The target, the Rieske iron-sulfur subunit of an actinomycete cytochrome bc1 complex, has the sequence: MSPYARPVSRRTVLGATGLAAAALGGLAACGGGPDASGAGSAAPVTAKTSDIEVGGGKVFADAQAVVTQPTAGQFKAFSSICTHAGCPVADVTDTINCNCHGSKFSITDGSVVNGPATQPLAARTATVSGDSVSVA

The starting binder is a nanobody: QGQLVESGGGLVQPGGSLRLSCADAGDDLSLYPMAWYRQAPGKERELVARIDREGITDYADFVKGRFTISRDNAKSTLYLQMNSLKPEDTAMYYCARWDKVEPHYYRRYWGQGTRVTVSA

Co-folded model of the target and the binder:
Amino acid sequence: MSPYARPVSRRTVLGATGLAAAALGGLAACGGGPDASGAGSAAPVTAKTSDIEVGGGKVFADAQAVVTQPTAGQFKAFSSICTHAGCPVADVTDTINCNCHGSKFSITDGSVVNGPATQPLAARTATVSGDSVSVA
Amino acid sequence: QGQLVESGGGLVQPGGSLRLSCADAGDDLSLYPMAWYRQAPGKERELVARIDREGITDYADFVKGRFTISRDNAKSTLYLQMNSLKPEDTAMYYCARWDKVEPHYYRRYWGQGTRVTVSA
Repeated sequence: MSPYARPVSRRTVLGATGLAAAALGGLAACGGGPDASGAGSAAPVTAKTSDIEVGGGKVFADAQAVVTQPTAGQFKAFSSICTHAGCPVADVTDTINCNCHGSKFSITDGSVVNGPATQPLAARTATVSGDSVSVA
Repeated sequence: QGQLVESGGGLVQPGGSLRLSCADAGDDLSLYPMAWYRQAPGKERELVARIDREGITDYADFVKGRFTISRDNAKSTLYLQMNSLKPEDTAMYYCARWDKVEPHYYRRYWGQGTRVTVSA
């Protein structure tokens, strides 16, 4: 799976294997319409701790990550991919919010606060160093 | 300088009721995710109730049907109706509003709080 630095106009999910890199026809029904083709991939990200509000969080869509700070100085990270239908989560209030179908997840442990999702967000590792938090 | 202003707190006997209000002059609060939090002495600030932009509400377990969050769109005012009050409900009550400051990032604003005291 290729990482994306930025959205490109190339959609190549049609295809055969081999490097015929055949762009696969995107009948990936679950998680998106025809244009929902592999948004970013799970990738490392580093952010300033001051950019992450206590009791809140921030979505890093290009890295498929959301970083939260449930209590001062305690940082958590999760996949930004909603477990109901694979939509990217949109934002964070006191919950991590997926706007496709209204699922909400805990900023503390990624557990479901409000369905229709039934599984928690996948955890990622957050490491604080100085005034930065890194997600692996 | 939009500030959230809570009102309606006070001293009340156990079993009594209060209605808290939260307004920000010049703002339409119906467009924002909002919540009520409370903080008792020596405790962390905790969620009481939330309402999102679509009007979906959610309550902390300790509420047990005694409180109702609501919003009057014509008056741009958030309310917390508190019934069957107990001494353990004694706290400063804060209104919170989230403003989207970037496409994927909300910032939470707090009011100054209104004190609720429940005692015989």

Residues are numbered sequentially along each chain, not by an antibody scheme. All structures and binding effects here are computed, not measured.

The site consists mainly of strands and loops. The binder's CDR3 lies against target residues around Lys58 and from Ala90 to Asp94, while its CDR2 forms salt bridges with target Asp94 and Lys104. Each step alters the parent, the best design so far.

## Step 1: His104 to Gly

Binder His104, in CDR3, rests against target Val59 and hydrogen-bonds to the Ala90 backbone. After the change to Gly, predicted binding is about the same, and the parent stays. Gly104 makes a backbone-to-backbone hydrogen bond with Val59, which may offset the lost contacts.

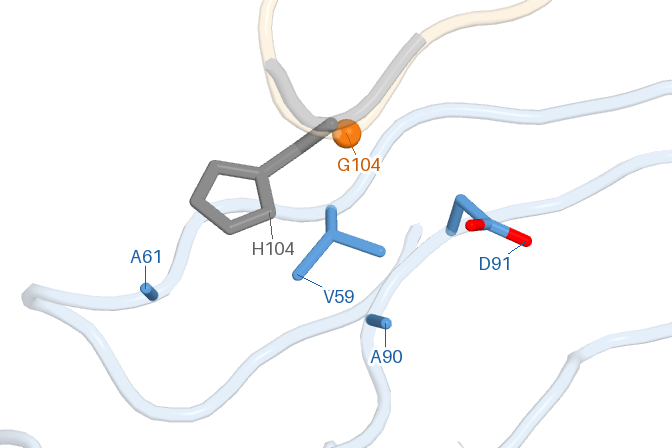
His104 to Gly near target Val59 and Ala90, with the old side chain gray, the new residue orange and the target blue. Dashes in these pictures mark polar contacts in a single prediction; the description keeps to bonds found in a majority of the models.

## Step 2: Glu54 to Met

Binder Glu54, in CDR2, has no stable target contact. With Met there, modelled binding improves, and this variant becomes the parent. Met54 settles against target Gly102, whose exposed backbone probably suits a flexible nonpolar chain better than a carboxylate.

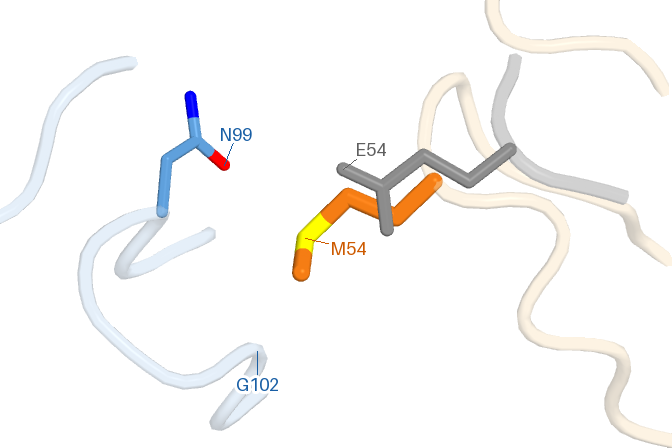
Glu54 to Met beside target Asn99 and Gly102.

## Step 3: Arg108 to Met

Binder Arg108, in CDR3, hydrogen-bonds through its backbone to target Glu53 and through its side chain to the Val54 backbone. The Met variant is predicted to be severely impaired and is dropped. It has no reliable placement on the target, perhaps because Met cannot donate the side-chain bond.

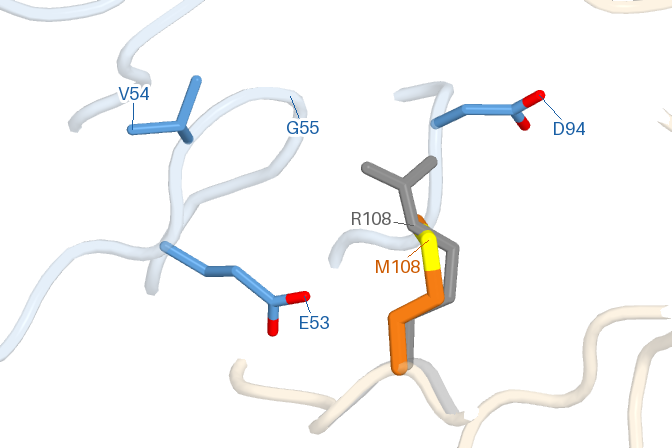
Arg108 to Met, overlaid on the parent's pose, near target Glu53 and Val54.

## Step 4: Arg108 to Gln

The same arginine, bonded to target Glu53 and Val54, becomes Gln. The prediction is greatly reduced binding, so Arg stays. No convincing complex emerges, suggesting that polarity cannot replace arginine's reach or charge.

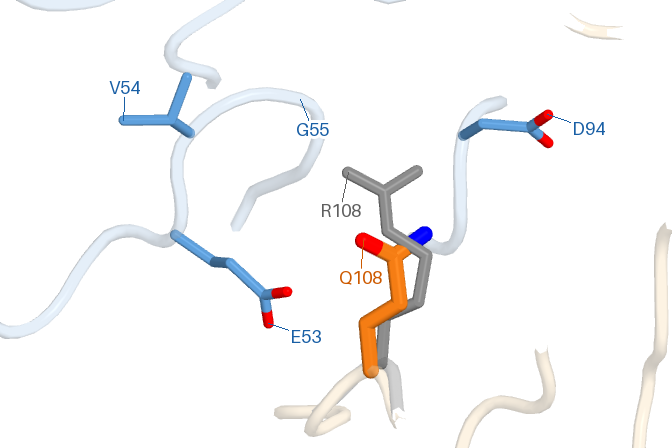
Arg108 to Gln, overlaid on the parent's pose, near target Glu53 and Val54.

## Step 5: Tyr106 to Gln

Binder Tyr106, in CDR3, lies against target Asp91 and Thr93. Gln keeps expected affinity near that of the parent, which is retained. Gln106 touches Asp91 and hydrogen-bonds to it, possibly balancing the loss of contact with Thr93 and between binder Met54 and target Gly102.

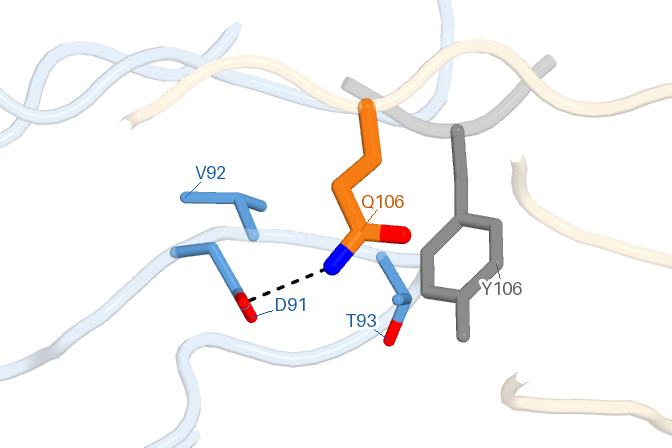
Tyr106 to Gln beside target Asp91, Val92 and Thr93.

## Step 6: Tyr106 to Val

Val now replaces the tyrosine covering target Asp91 and Thr93. Predicted binding after this change is sharply reduced, and Tyr remains. The variant cannot be placed with confidence; a short, nonpolar branch probably neither reaches nor complements Asp91.

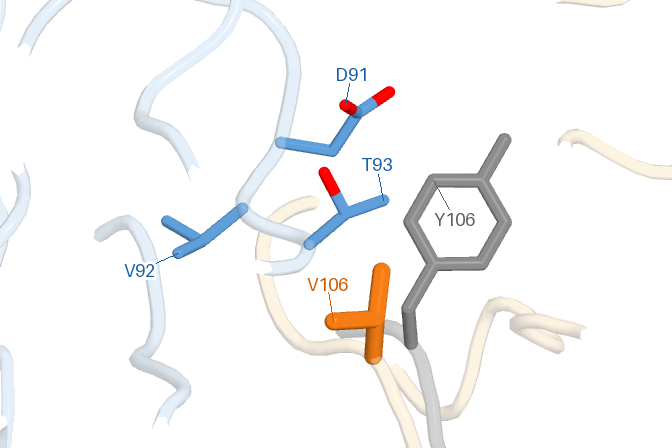
Tyr106 to Val, overlaid on the parent's pose, near target Asp91 and Thr93.

## Step 7: Trp98 to Leu

Binder Trp98, in CDR3, presses against the target loop at Thr93 and Asp94. With Leu, computed binding deteriorates greatly relative to the parent, which stands. No dependable binding geometry results, perhaps because Leu lacks the indole's broad, flat face.

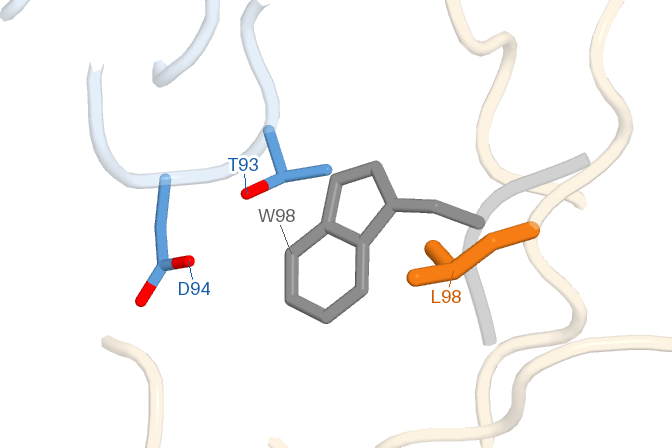
Trp98 to Leu beside target Thr93 and Asp94.

## Step 8: Trp98 to Thr

The tryptophan against target Thr93 and Asp94 next becomes a small, polar Thr. In predicted binding this variant is badly impaired, and it is set aside. Its placement is uncertain, and a hydroxyl seems a poor substitute for the ring's packing.

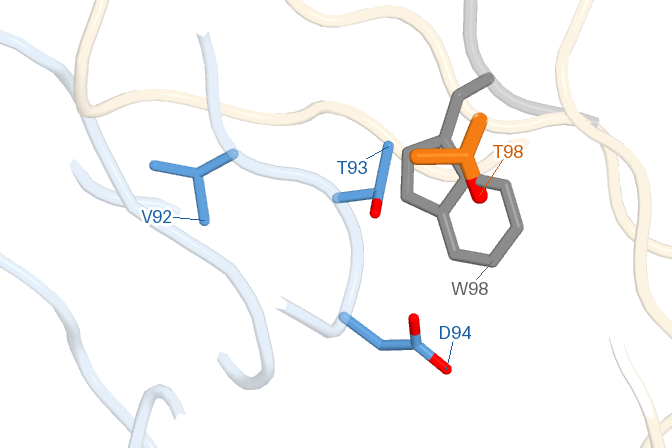
Trp98 to Thr, overlaid on the parent's pose, near target Thr93 and Asp94.

## Step 9: Asp58 to Asn and His104 to Gly

Binder Asp58, in CDR2, grazes target Val113 and Asn114 and becomes Asn, while His104, contacting target Val59 and Ala90, becomes Gly. The prediction is enhanced binding, and both changes pass into the parent. Asn58 hydrogen-bonds to target Asn114, Gly104 bonds to the Val59 backbone, and binder Ile56 gains contact with target Gly102. Any of these might help, and this step alone cannot divide the credit.

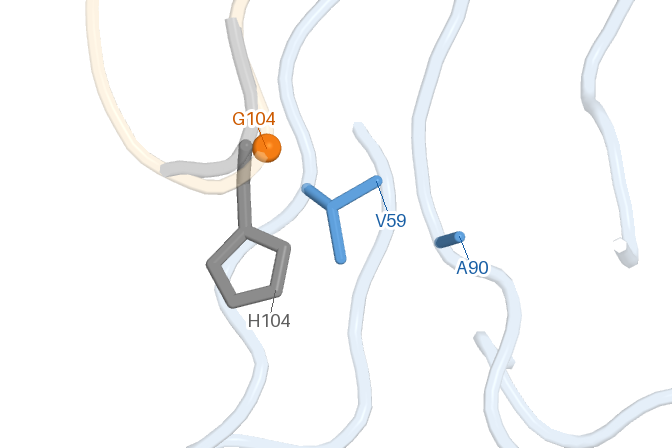
His104 to Gly near target Val59 and Ala90, with the old binder overlaid on the new pose.

## Step 10: Tyr105 to Ile and Arg107 to Gly

In the binder's CDR3, Tyr105, which leans on target Lys58, becomes Ile, and Arg107, which brushes target Glu53, becomes Gly. Against the parent, the pair lowers expected affinity steeply and is discarded. No trustworthy complex is found. Lost aromatic packing, lost charge or a looser loop could each be responsible.

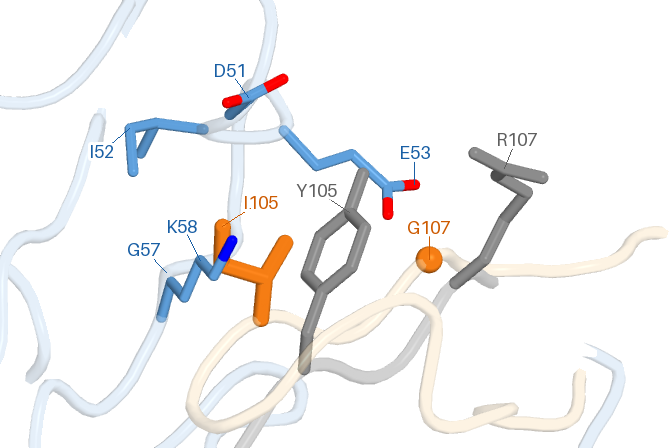
Tyr105 to Ile and Arg107 to Gly, overlaid on the parent's pose, near target Glu53 and Lys58.

## Step 11: Trp98 to Asn

Binder Trp98, still against target Thr93 and Asp94, becomes Asn. Modelled binding afterwards is much reduced, so Trp stays. The binder again has no well-defined position, consistent with a need for a large ring that Leu, Thr and Asn all lack.

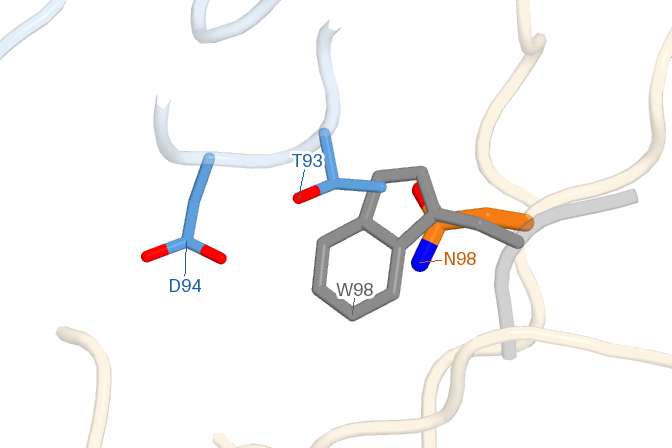
Trp98 to Asn beside target Thr93 and Asp94.

## Step 12: Gly104 to Tyr

Binder Gly104 shares a backbone hydrogen bond with target Val59. With Tyr, predicted binding deteriorates severely, and the parent is kept. Tyr104 lies against target Val59 and Ala61, but the hydrogen bond is gone, probably because the ring holds the backbones apart.

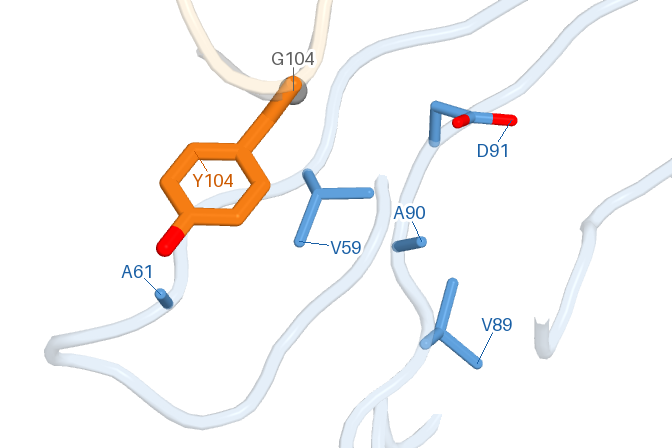
Gly104 to Tyr near target Val59, Ala61 and Ala90.

## Step 13: Gly104 to His

The glycine bonded to target Val59 reverts to His. Computed binding is impaired, so Gly remains. His104 regains its contacts with target Val59 and Ala90 but loses the backbone pairing. This isolates a benefit of glycine in the present parent; the contacts do not explain why step 1 shows none.

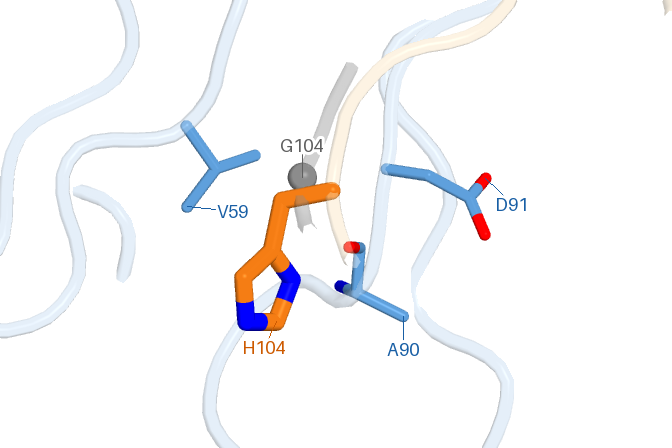
Gly104 to His near target Val59, Ala90 and Asp91.

## Step 14: Val101 to Ile

Binder Val101, a CDR3 residue without lasting target contact, becomes Ile. The prediction is essentially no effect on binding, and Val is retained. Ile101 also finds no steady partner, so its extra carbon presumably adds little.

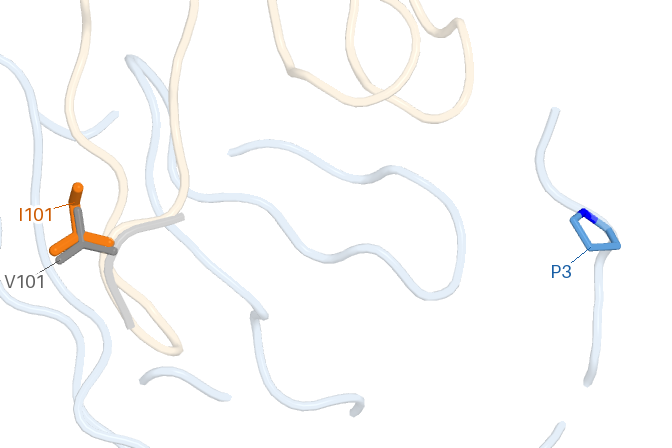
Val101 to Ile, shown with target Pro3.

## Step 15: Asn58 to Leu

Binder Asn58 hydrogen-bonds to target Asn114. Leu lowers expected affinity far below the parent's and is rejected. The variant settles into no credible pose, plausibly because Leu, though similar in size, offers no side-chain hydrogen bond.

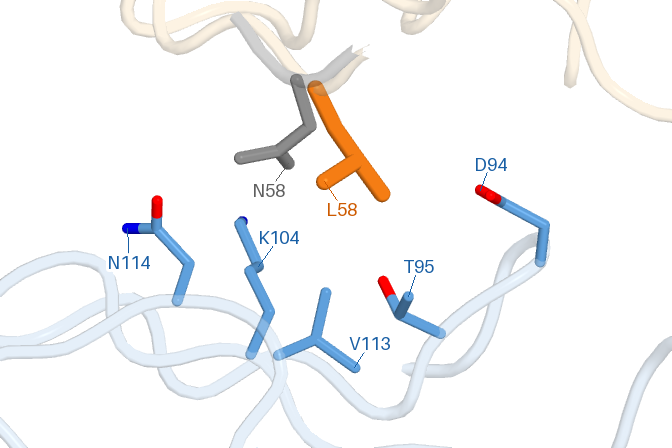
Asn58 to Leu near target Lys104, Val113 and Asn114.

## Step 16: Tyr106 to Arg

Binder Tyr106, lying on target Asp91 and Thr93, becomes Arg. Predicted binding after this change is improved, and the variant becomes the parent. Arg106 lies along Asp91 and forms a salt bridge with it. Together with Gln and Val, this suggests that reaching Asp91 is the basic requirement and that positive charge adds to it.

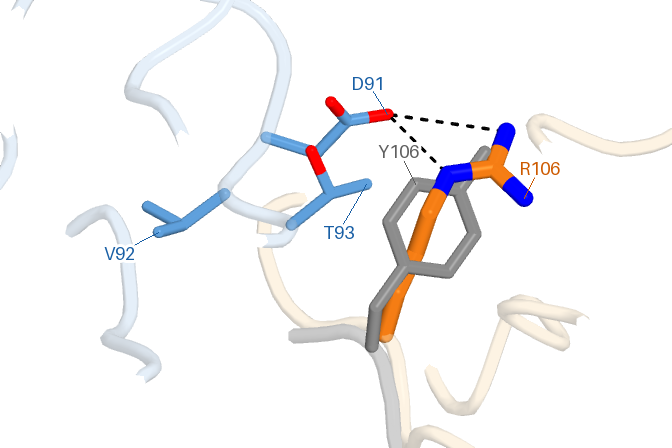
Tyr106 to Arg beside target Asp91, Val92 and Thr93.

## The resulting design

The best design overall has the sequence: QGQLVESGGGLVQPGGSLRLSCADAGDDLSLYPMAWYRQAPGKERELVARIDRMGITNYADFVKGRFTISRDNAKSTLYLQMNSLKPEDTAMYYCARWDKVEPGYRRRYWGQGTRVTVSA

It carries Glu54 to Met, Asp58 to Asn, His104 to Gly and Tyr106 to Arg. It is predicted to bind far better than the starting nanobody, through a confidently modelled interface.

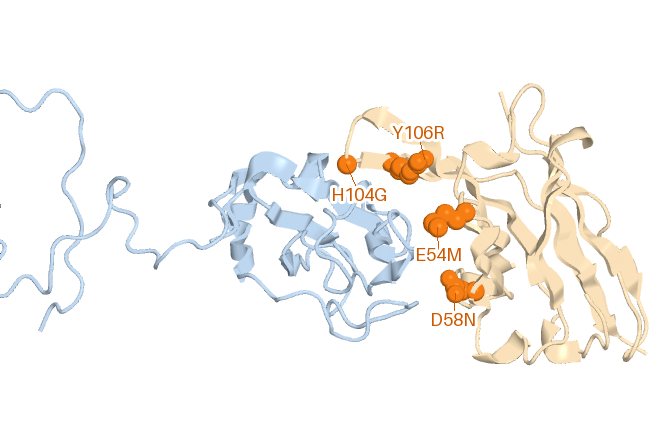
The final complex, with the target pale blue, the binder pale orange and the side chains that differ from the start as orange spheres.

The predictions favor a binder that covers the target's Asp91 to Asp94 stretch, with a broad aromatic Trp98 against Thr93 and Asp94 and a long, positive Arg106 at Asp91. Binder Pro33, Tyr37 and Arg50 also contact this stretch, while binder Asp52 and Glu102 pair with target Lys104 and Lys58, although no step tests these positions.

Around that core, they favor nonpolar Met54 beside target His101 and Gly102, a hydrogen-bonding Asn58 facing target Asn114, and Gly104 for close approach to the target backbone at Val59. Binder Tyr105 and Arg107, tested only together, are best kept. So is Arg108, although it is not among the final contacts. The changes they disfavor are smaller residues at binder position 98, a short nonpolar one at 106, rings at 104, a nonpolar one at 58 and neutral replacements at 108.